# Side-chain swaps in a minibinder against a bacterial metallo-endopeptidase domain protein

The target is a bacterial lysine-specific metallo-endopeptidase domain-containing protein.

Target sequence: MPFQFNIGDHVSPQAGFVEFSAPQHDQLKWCRSKLFKMVAGNLSCDDYFRSLPNSRTLTDLINDSSIWVNYGPGIATPFYGKTYSASGEIGIADSAFRMGRWTVLATIIHELAHVNGAPGRGGDTRAEEAVYHCGLGTSDAYYGLDEVPGTPCYPEYGD

Starting binder sequence: SIVDEMFEDLKQVLKIMRKTFAKIAEELKAKGFSEEELKEFRKYARKVMKGVAKAMLKDIEKAMQ

The two are predicted to dock like this:
């Protein structure tokens, strides 16, 4: 069974994490469908996730029904998401939805890296690099991309 | 000068990023993403590149002080 979106069928233990509104459901269905499509046969993405502290592949994470993705309306700009790794609870900010469904998708990958043990504190780039290794960014351009504000995967602002 | 070198680095980074995102877009098309989805991806890519450019320009501005 895949990871789950809170559409009213979950009470998150994390304060401020709530169900998604109906307009958000179509973007989330798109994100889950495309995430499975992008992960299928993507050895670079799975290898990178396996290198993270909890050593699971992205394939394993997207098939883990204990992981919940919630709406986080209290997540402040410029952050797109937040993760409580111990519980597997992810929150997606309103700002990610306003930017568009590719931003929501990139944010989900970023936060799954935190579930997999990527540190959520400033200066650590591993959650951002997960997005690059899974085909939504570029780690081959220039050193320093990891600290660029306003990207969906910037760890100082995304956790 | 070091400032001139930093501007050349910025130009080079943006050139590489444009090529890389174009390649990613072709890979997404091959995986069956629609033209509407690809149009949205290109907007996303442009926002990422603007973020990188802003960060690099901030560093150049510091070096000019």
């Amino acid at each position: 069974m895949p990871f789950q979106f809170n559409i009213g069928d979950h009470v998150s233990p994390q304060a401020g994490f709530v169900e998604f509104s109906a307009p958000q459901h179509d973007q989330l269905k798109w994100c889950r469908s495309k995430l499975f499509k992008m992960v299928a046969g993507n050895l670079s993405c799975d290898d990178y996730f396996r290198s993270l502290p909890n050593s699971r592949t992205l394939t394993d994470l997207i098939n883990d029904s204990s992981i919940w993705v919630n709406y986080g309306p209290g997540i402040a700009t410029p952050f797109y998401g937040k993760t409580y790794s111990a519980s597997g609870e992810i929150g997606i900010a309103d700002s990610a939805f306003r930017m568009g469904r590719w931003t929501v998708l990139a944010t989900i990958i970023h936060e799954l890296a935190h579930v997999n043990g990527a540190p959520g504190r400033g200066g650590d780039t591993r959650a951002e690099e997960a997005v690059y290794h899974c085909g939504l960014g570029t780690s081959d351009a220039y050193y320093g991309l990891d600290e660029v504000p306003g990207t969906p995967c910037y760890p100082e602002y995304g956790d | 000068s070091i400032v001139d070198e930093m501007f050349e680095d910025l130009k080079q980074v943006l050139k590489i990023m444009r090529k890389t995102f174009a390649k990613i877009a072709e890979e997404l098309k091959a995986k069956g993403f629609s033209e509407e989805e690809l149009k949205e991806f290109r907007k996303y890519a442009r926002k990422v590149m603007k973020g990188v450019a802003k960060a690099m320009l901030k560093d150049i501005e510091k070096a000019m002080q």

Every structure here is computed, and every effect comes from comparing predicted interfaces rather than from measurement.

1. The binder's Lys31, in helix 1, makes a backbone hydrogen bond to the target's Lys37. For predicted binding, is Lys31→Leu an improvement or a regression from the starting design? A large improvement, and this mutant becomes the baseline. Leucine makes the same hydrogen bond, so the contacts do not explain the gain. A modestly sized nonpolar side chain may sit more comfortably beside the target's lysine than another positive charge does.

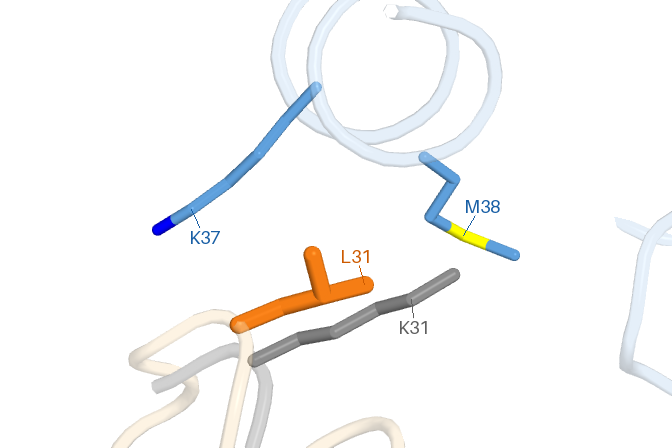
Lys31→Leu near Lys37 and Met38, with the old side chain gray, the new one orange and the target's residues blue. Here and below, any dashes link polar atoms that lie close in one sampled model; a bond that most other predictions lack is treated as absent in the text.

2. The binder's Phe21, in helix 1, rests against Gly137 and Thr138 in a target loop. Should Phe21→Gln be kept or cut, or does it make no difference? Cut; predicted binding worsens. Glutamine finds no lasting contact, the binder shifts, and its Met17, Thr20 and Lys47 each lose an interaction. The ring probably offers a broad nonpolar surface that glutamine cannot replace.

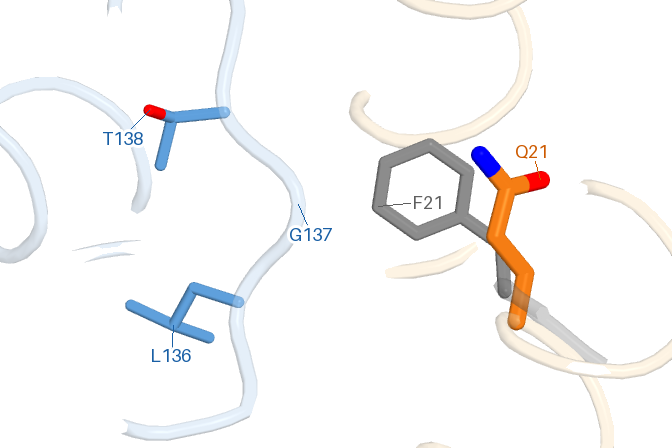
Phe21→Gln beside the target's Leu136, Gly137 and Thr138.

3. Gly32, in the binder's loop, only grazes the target's Lys37. Does predicted binding rise after Gly32→Asp? No, it falls. Aspartate also just brushes Lys37, forming no salt bridge. The binder moves toward the target's Gly41 and Leu43, while its Met17 leaves the target's Ala141. The turn may depend on a backbone shape that glycine adopts more easily.

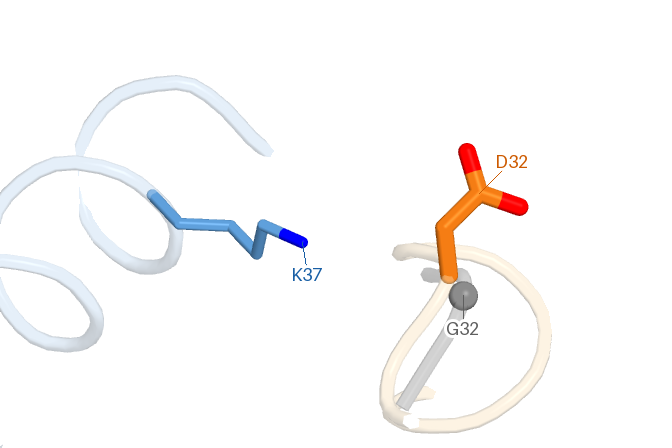
Gly32→Asp near the target's Lys37.

4. Asp59, in the binder's helix 2, has no consistent partner on the target. Is Asp59→Val expected to enhance affinity, reduce it or leave it alone? It is about neutral and is not carried forward. Valine skims the target's Gly144, and the shifted binder gains packing on the target's Leu145 and Tyr157 while losing some on Leu136. These changes may cancel out.

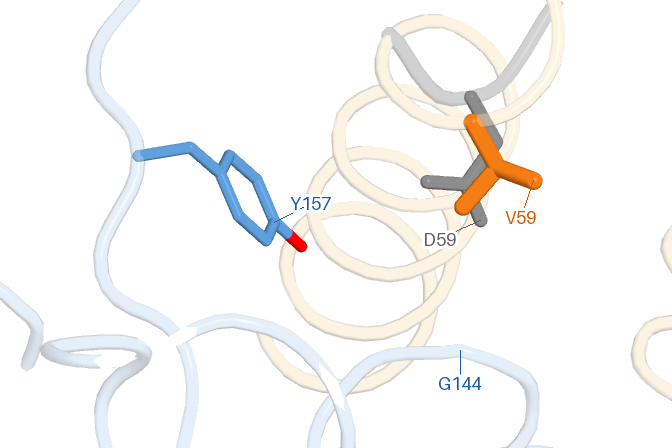
Asp59→Val with the target's Gly144 and Tyr157.

5. The binder's Lys54, also in helix 2, makes no lasting contact with the target. Is Lys54→Met a step forward or back for modelled binding? Neither; it performs on par, and the baseline stands. Methionine finds no partner either, which suggests that the charge here matters little.

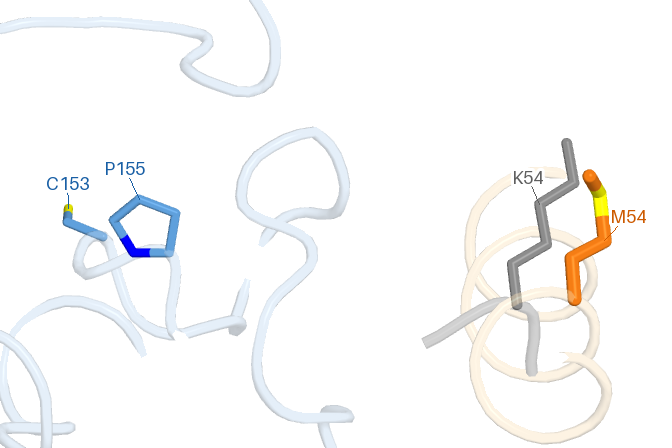
Lys54→Met with the target's Cys153 and Pro155.

6. What is the call on Lys54→Gly, which removes that unengaged binder side chain altogether: keep, cut or indifferent? Indifferent; predicted binding is flat, and lysine stays. Glycine does not engage the target. The binder shifts and gives up some packing on the target's Ala141 and Leu136, apparently at little cost.

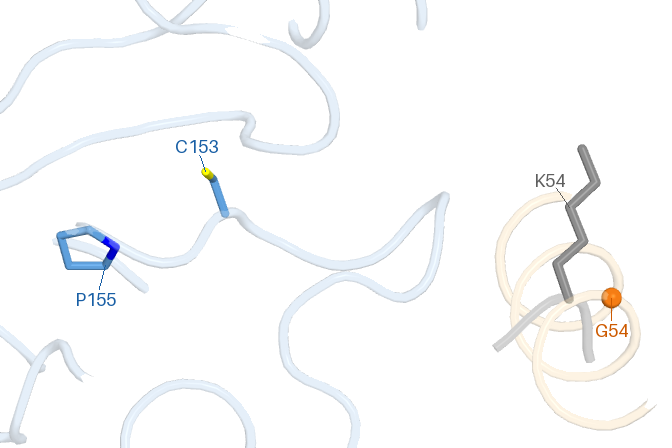
Lys54→Gly with the target's Cys153 and Pro155.

7. Return to the binder's Phe21, lying against the target's Gly137 and Thr138. Does Phe21→Glu raise computed binding? No, it lowers it. Glutamate holds no stable contact, and as the binder moves, its Tyr44 loses packing on the target's Leu136. Neutral glutamine also does worse, so the missing ring is a likelier cause than the charge alone.

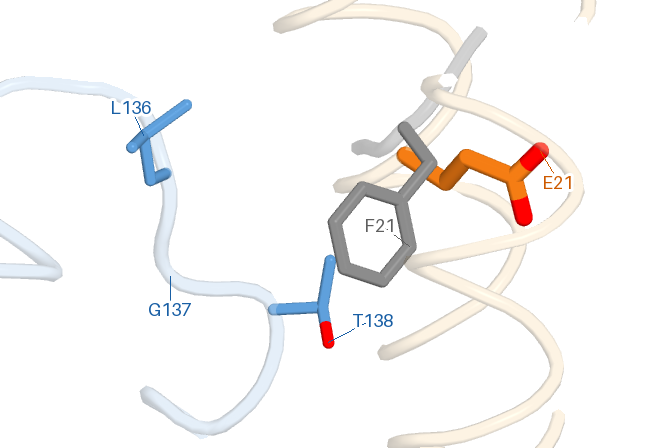
Phe21→Glu beside the target's Leu136, Gly137 and Thr138.

8. Phe33, in the binder's loop, nestles among Lys34, Met38 and Trp102 on the target's helices. Is Phe33→Met enhancing, reducing or neutral for predicted affinity? Strongly reducing. The mutant cannot be placed reliably on the target, so its contacts are unknown. Methionine is hydrophobic, but its flexible chain probably fills this space less well than a flat ring.

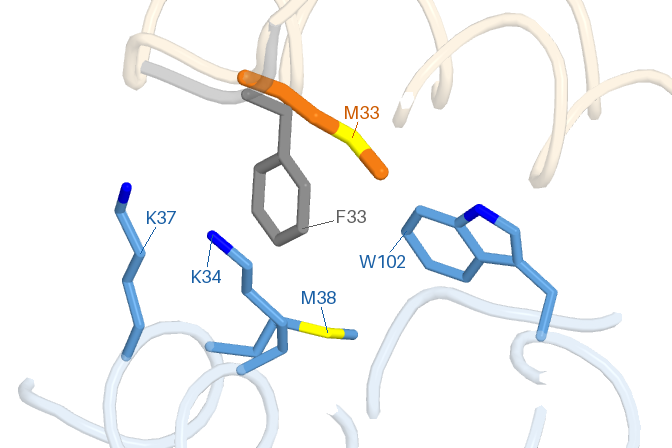
Phe33→Met laid onto the baseline's pose, with the target's Lys34, Lys37, Met38 and Trp102.

9. Phe33→Trp enlarges the binder ring that meets those same three target residues. Does predicted binding improve or regress? It regresses sharply, again with no trustworthy arrangement of the complex. Taken with methionine, this suggests that the site needs phenylalanine's particular size and shape.

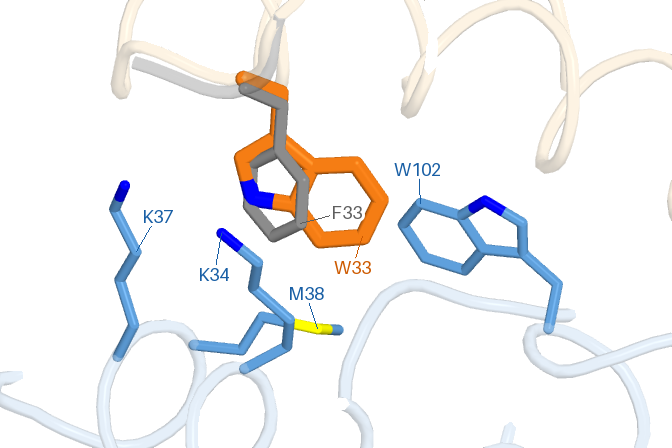
Phe33→Trp laid onto the baseline's pose, with the target's Lys34, Lys37, Met38 and Trp102.

10. Met56, in the binder's helix 2, touches the target's Tyr142 in the starting design but has no regular partner in the baseline. Is Met56→Leu one to keep, one to cut or a toss-up? A toss-up; modelled binding hardly changes, and methionine stays. Leucine is equally unengaged, so the interface probably has little use for either.

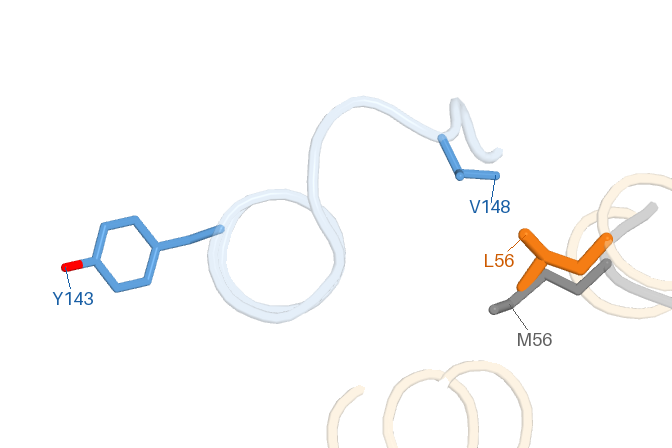
Met56→Leu with the target's Tyr143 and Val148.

11. The binder's Glu37, in helix 2, packs against and hydrogen-bonds to the target's Trp30. It also makes a salt bridge with the target's Lys34 and a backbone hydrogen bond to its Trp102. Is binding expected to rise after Glu37→Leu? No, it falls steeply, and the binder's position becomes uncertain. Leucine can supply neither the salt bridge nor a side-chain hydrogen bond, which likely explains the loss.

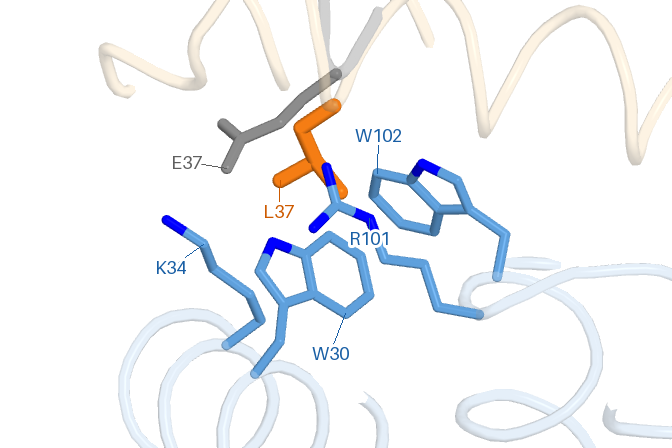
Glu37→Leu laid onto the baseline's pose, with the target's Trp30, Lys34, Arg101 and Trp102.

12. Glu37→Arg reverses the binder's charge beside the target's Trp30 and Lys34. Does it enhance, reduce or preserve computed affinity? It greatly reduces it, leaving no dependable model of the contacts. Arginine is polar, but like leucine it cannot pair with Lys34, and it may repel it.

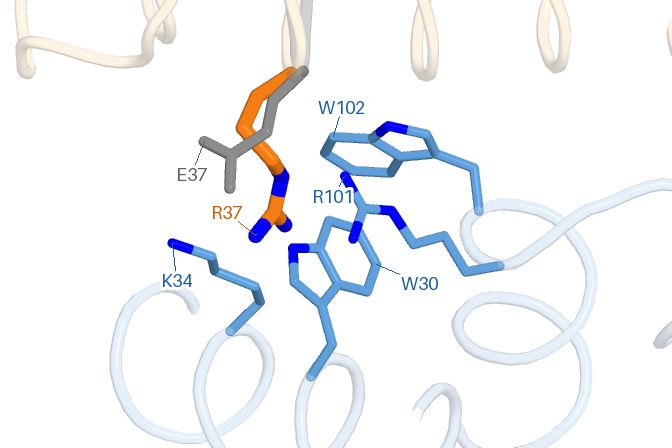
Glu37→Arg laid onto the baseline's pose, with the target's Trp30, Lys34, Arg101 and Trp102.

13. One turn along helix 2, the binder's Glu40 forms a salt bridge with the target's Arg101. Is Glu40→Trp predicted to bind better or worse than the baseline? Far worse. No clear docking arrangement emerges. The swap removes the charge and adds bulk, and this mutant alone cannot separate the two effects.

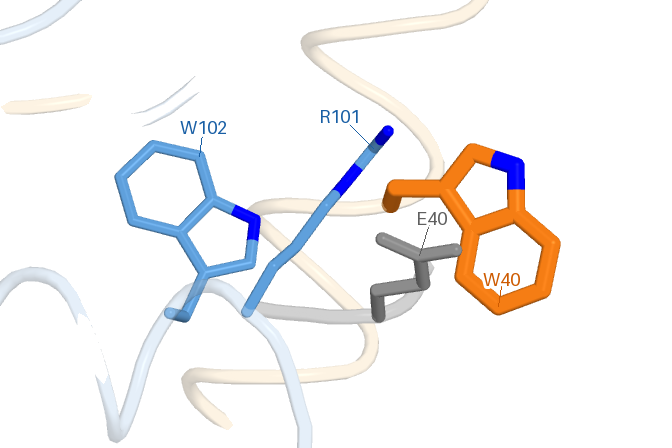
Glu40→Trp beside the target's Arg101 and Trp102.

14. The binder's Leu31 hydrogen-bonds through the backbone to the target's Lys37. Would you keep Leu31→Tyr, cut it or call it even? Cut it; predicted binding worsens greatly, and the binder has no convincing placement. Tyrosine is uncharged too, so merely avoiding a positive charge is not enough. Its ring may be too bulky for this spot.

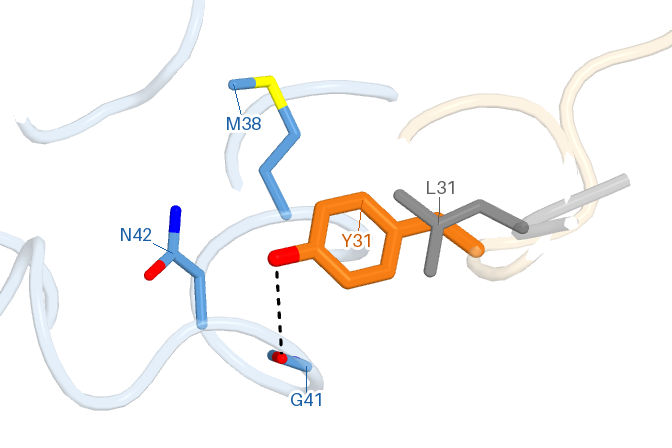
Leu31→Tyr near the target's Met38, Gly41 and Asn42.

15. Val52, in the binder's helix 2, makes only glancing contact with the target's Pro152. Does modelled binding climb after Val52→Ala? No, it stays flat, and valine is retained. The binder shifts and alanine has no persistent contact, suggesting that the light touch contributes little.

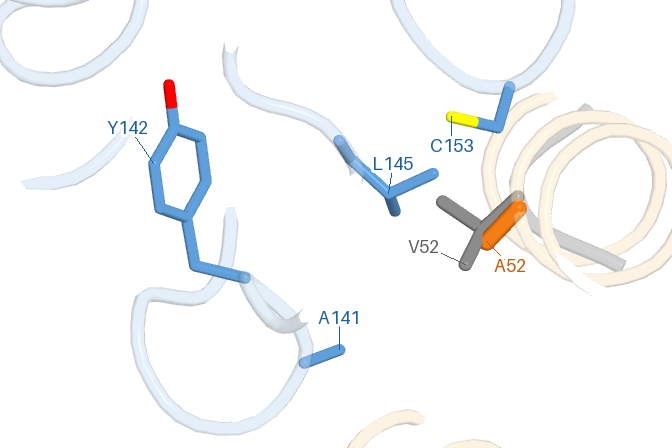
Val52→Ala with the target's Ala141, Tyr142, Leu145 and Cys153.

16. Glu40→Gln replaces the binder's partner for the target's Arg101 with an amide of similar size. How would you class its predicted effect on affinity: enhancing, reducing or neutral? Reducing, by a wide margin. The complex is too uncertain to read contacts from. Since glutamine preserves the shape, the lost negative charge is the likely problem it shares with tryptophan.

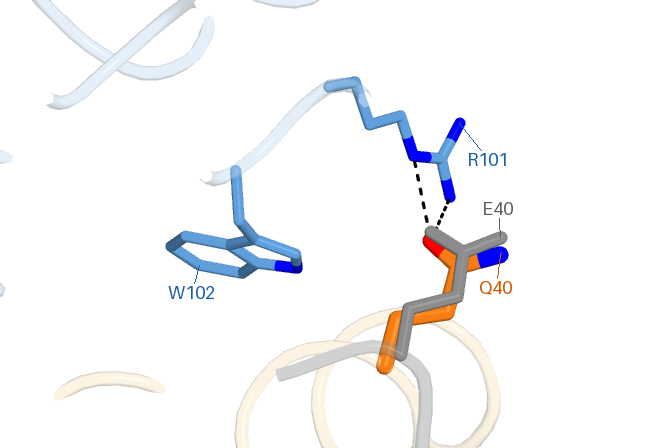
Glu40→Gln beside the target's Arg101 and Trp102.

17. The binder's Lys47, in helix 2, lies against the target's Met99 and hydrogen-bonds to its backbone. Is Lys47→Asn an advance or a setback for predicted binding? An advance, and it joins Leu31 in the baseline. Asparagine still touches Met99 but lacks the hydrogen bond, and the binder's Met17 leaves the target's Ala141, so the contacts do not account for the gain. Removing a positive charge in the neighborhood of the target's Arg101 may help.

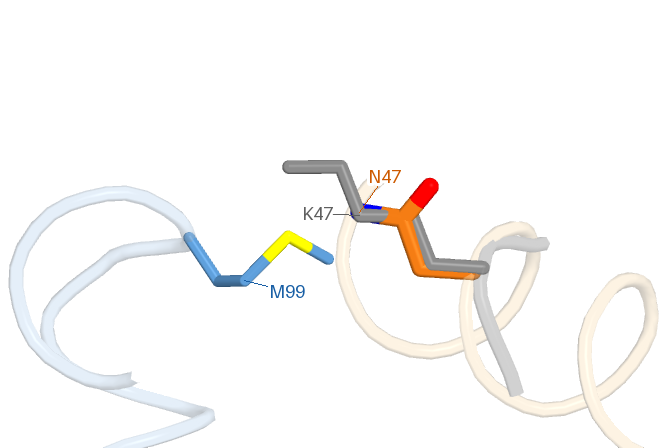
Lys47→Asn beside the target's Met99.

18. Ile16, in the binder's helix 1, leans on the target's Ala141. Does computed binding rise after Ile16→Arg? Yes, it rises, and the swap is kept. Arginine forms a salt bridge with the target's Asp140. The binder shifts, bringing its Val13 and Met17 against Asp140 and its Val52 against Ala141, while Met17 leaves the target's Thr138. The new charge pair probably anchors helix 1 to this loop.

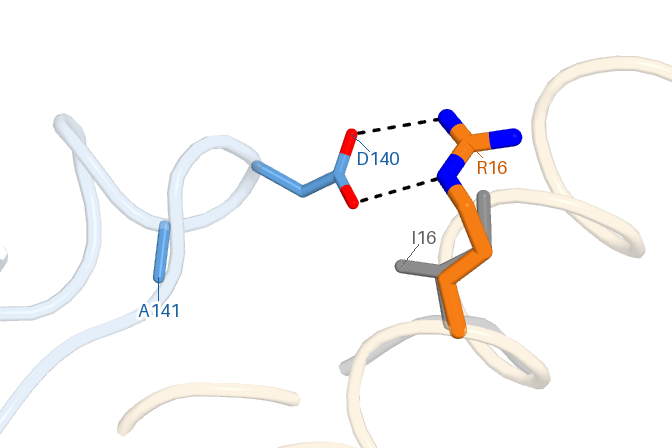
Ile16→Arg beside the target's Asp140 and Ala141.

The best design overall carries Lys31→Leu, Lys47→Asn and Ile16→Arg. It is predicted to bind far better than the starting design, and its interface is modelled with confidence.

Final binder sequence: SIVDEMFEDLKQVLKRMRKTFAKIAEELKALGFSEEELKEFRKYARNVMKGVAKAMLKDIEKAMQ

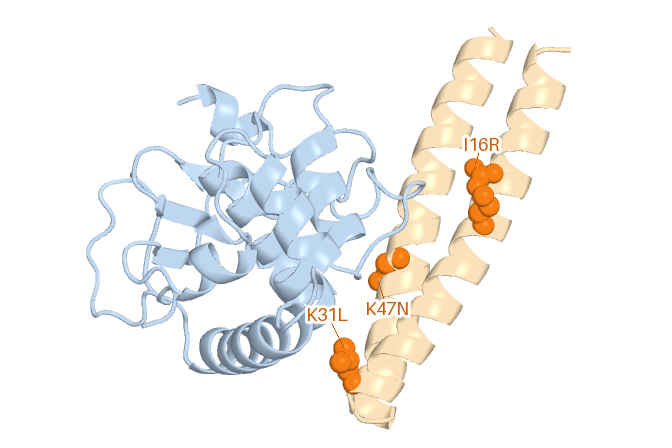
The final complex, with the target pale blue, the binder pale orange and the side chains that differ from the start as orange spheres.

The predictions favor a binder that meets the target's helices with a fitted ring and two acids. These are Phe33 against the target's Lys34, Met38 and Trp102, Glu37 against its Trp30 and Lys34, and Glu40 against its Arg101. The binder's Leu28, Phe41 and Tyr44 also gather around Trp102, though no mutant tests them. Nearby, the binder does better with leucine at 31 and asparagine at 47 than with lysine at either.

Along the target's loop, the predictions favor the binder's Phe21 against Thr138 and its Arg16 paired with Asp140. Binder positions 52, 54, 56 and 59 tolerate the swaps tried but gain nothing from them. The changes to avoid in the binder are polar replacements at 21, tyrosine at 31, aspartate for the loop's Gly32, a larger or more flexible side chain at 33, and loss of the negative charge at 37 or 40.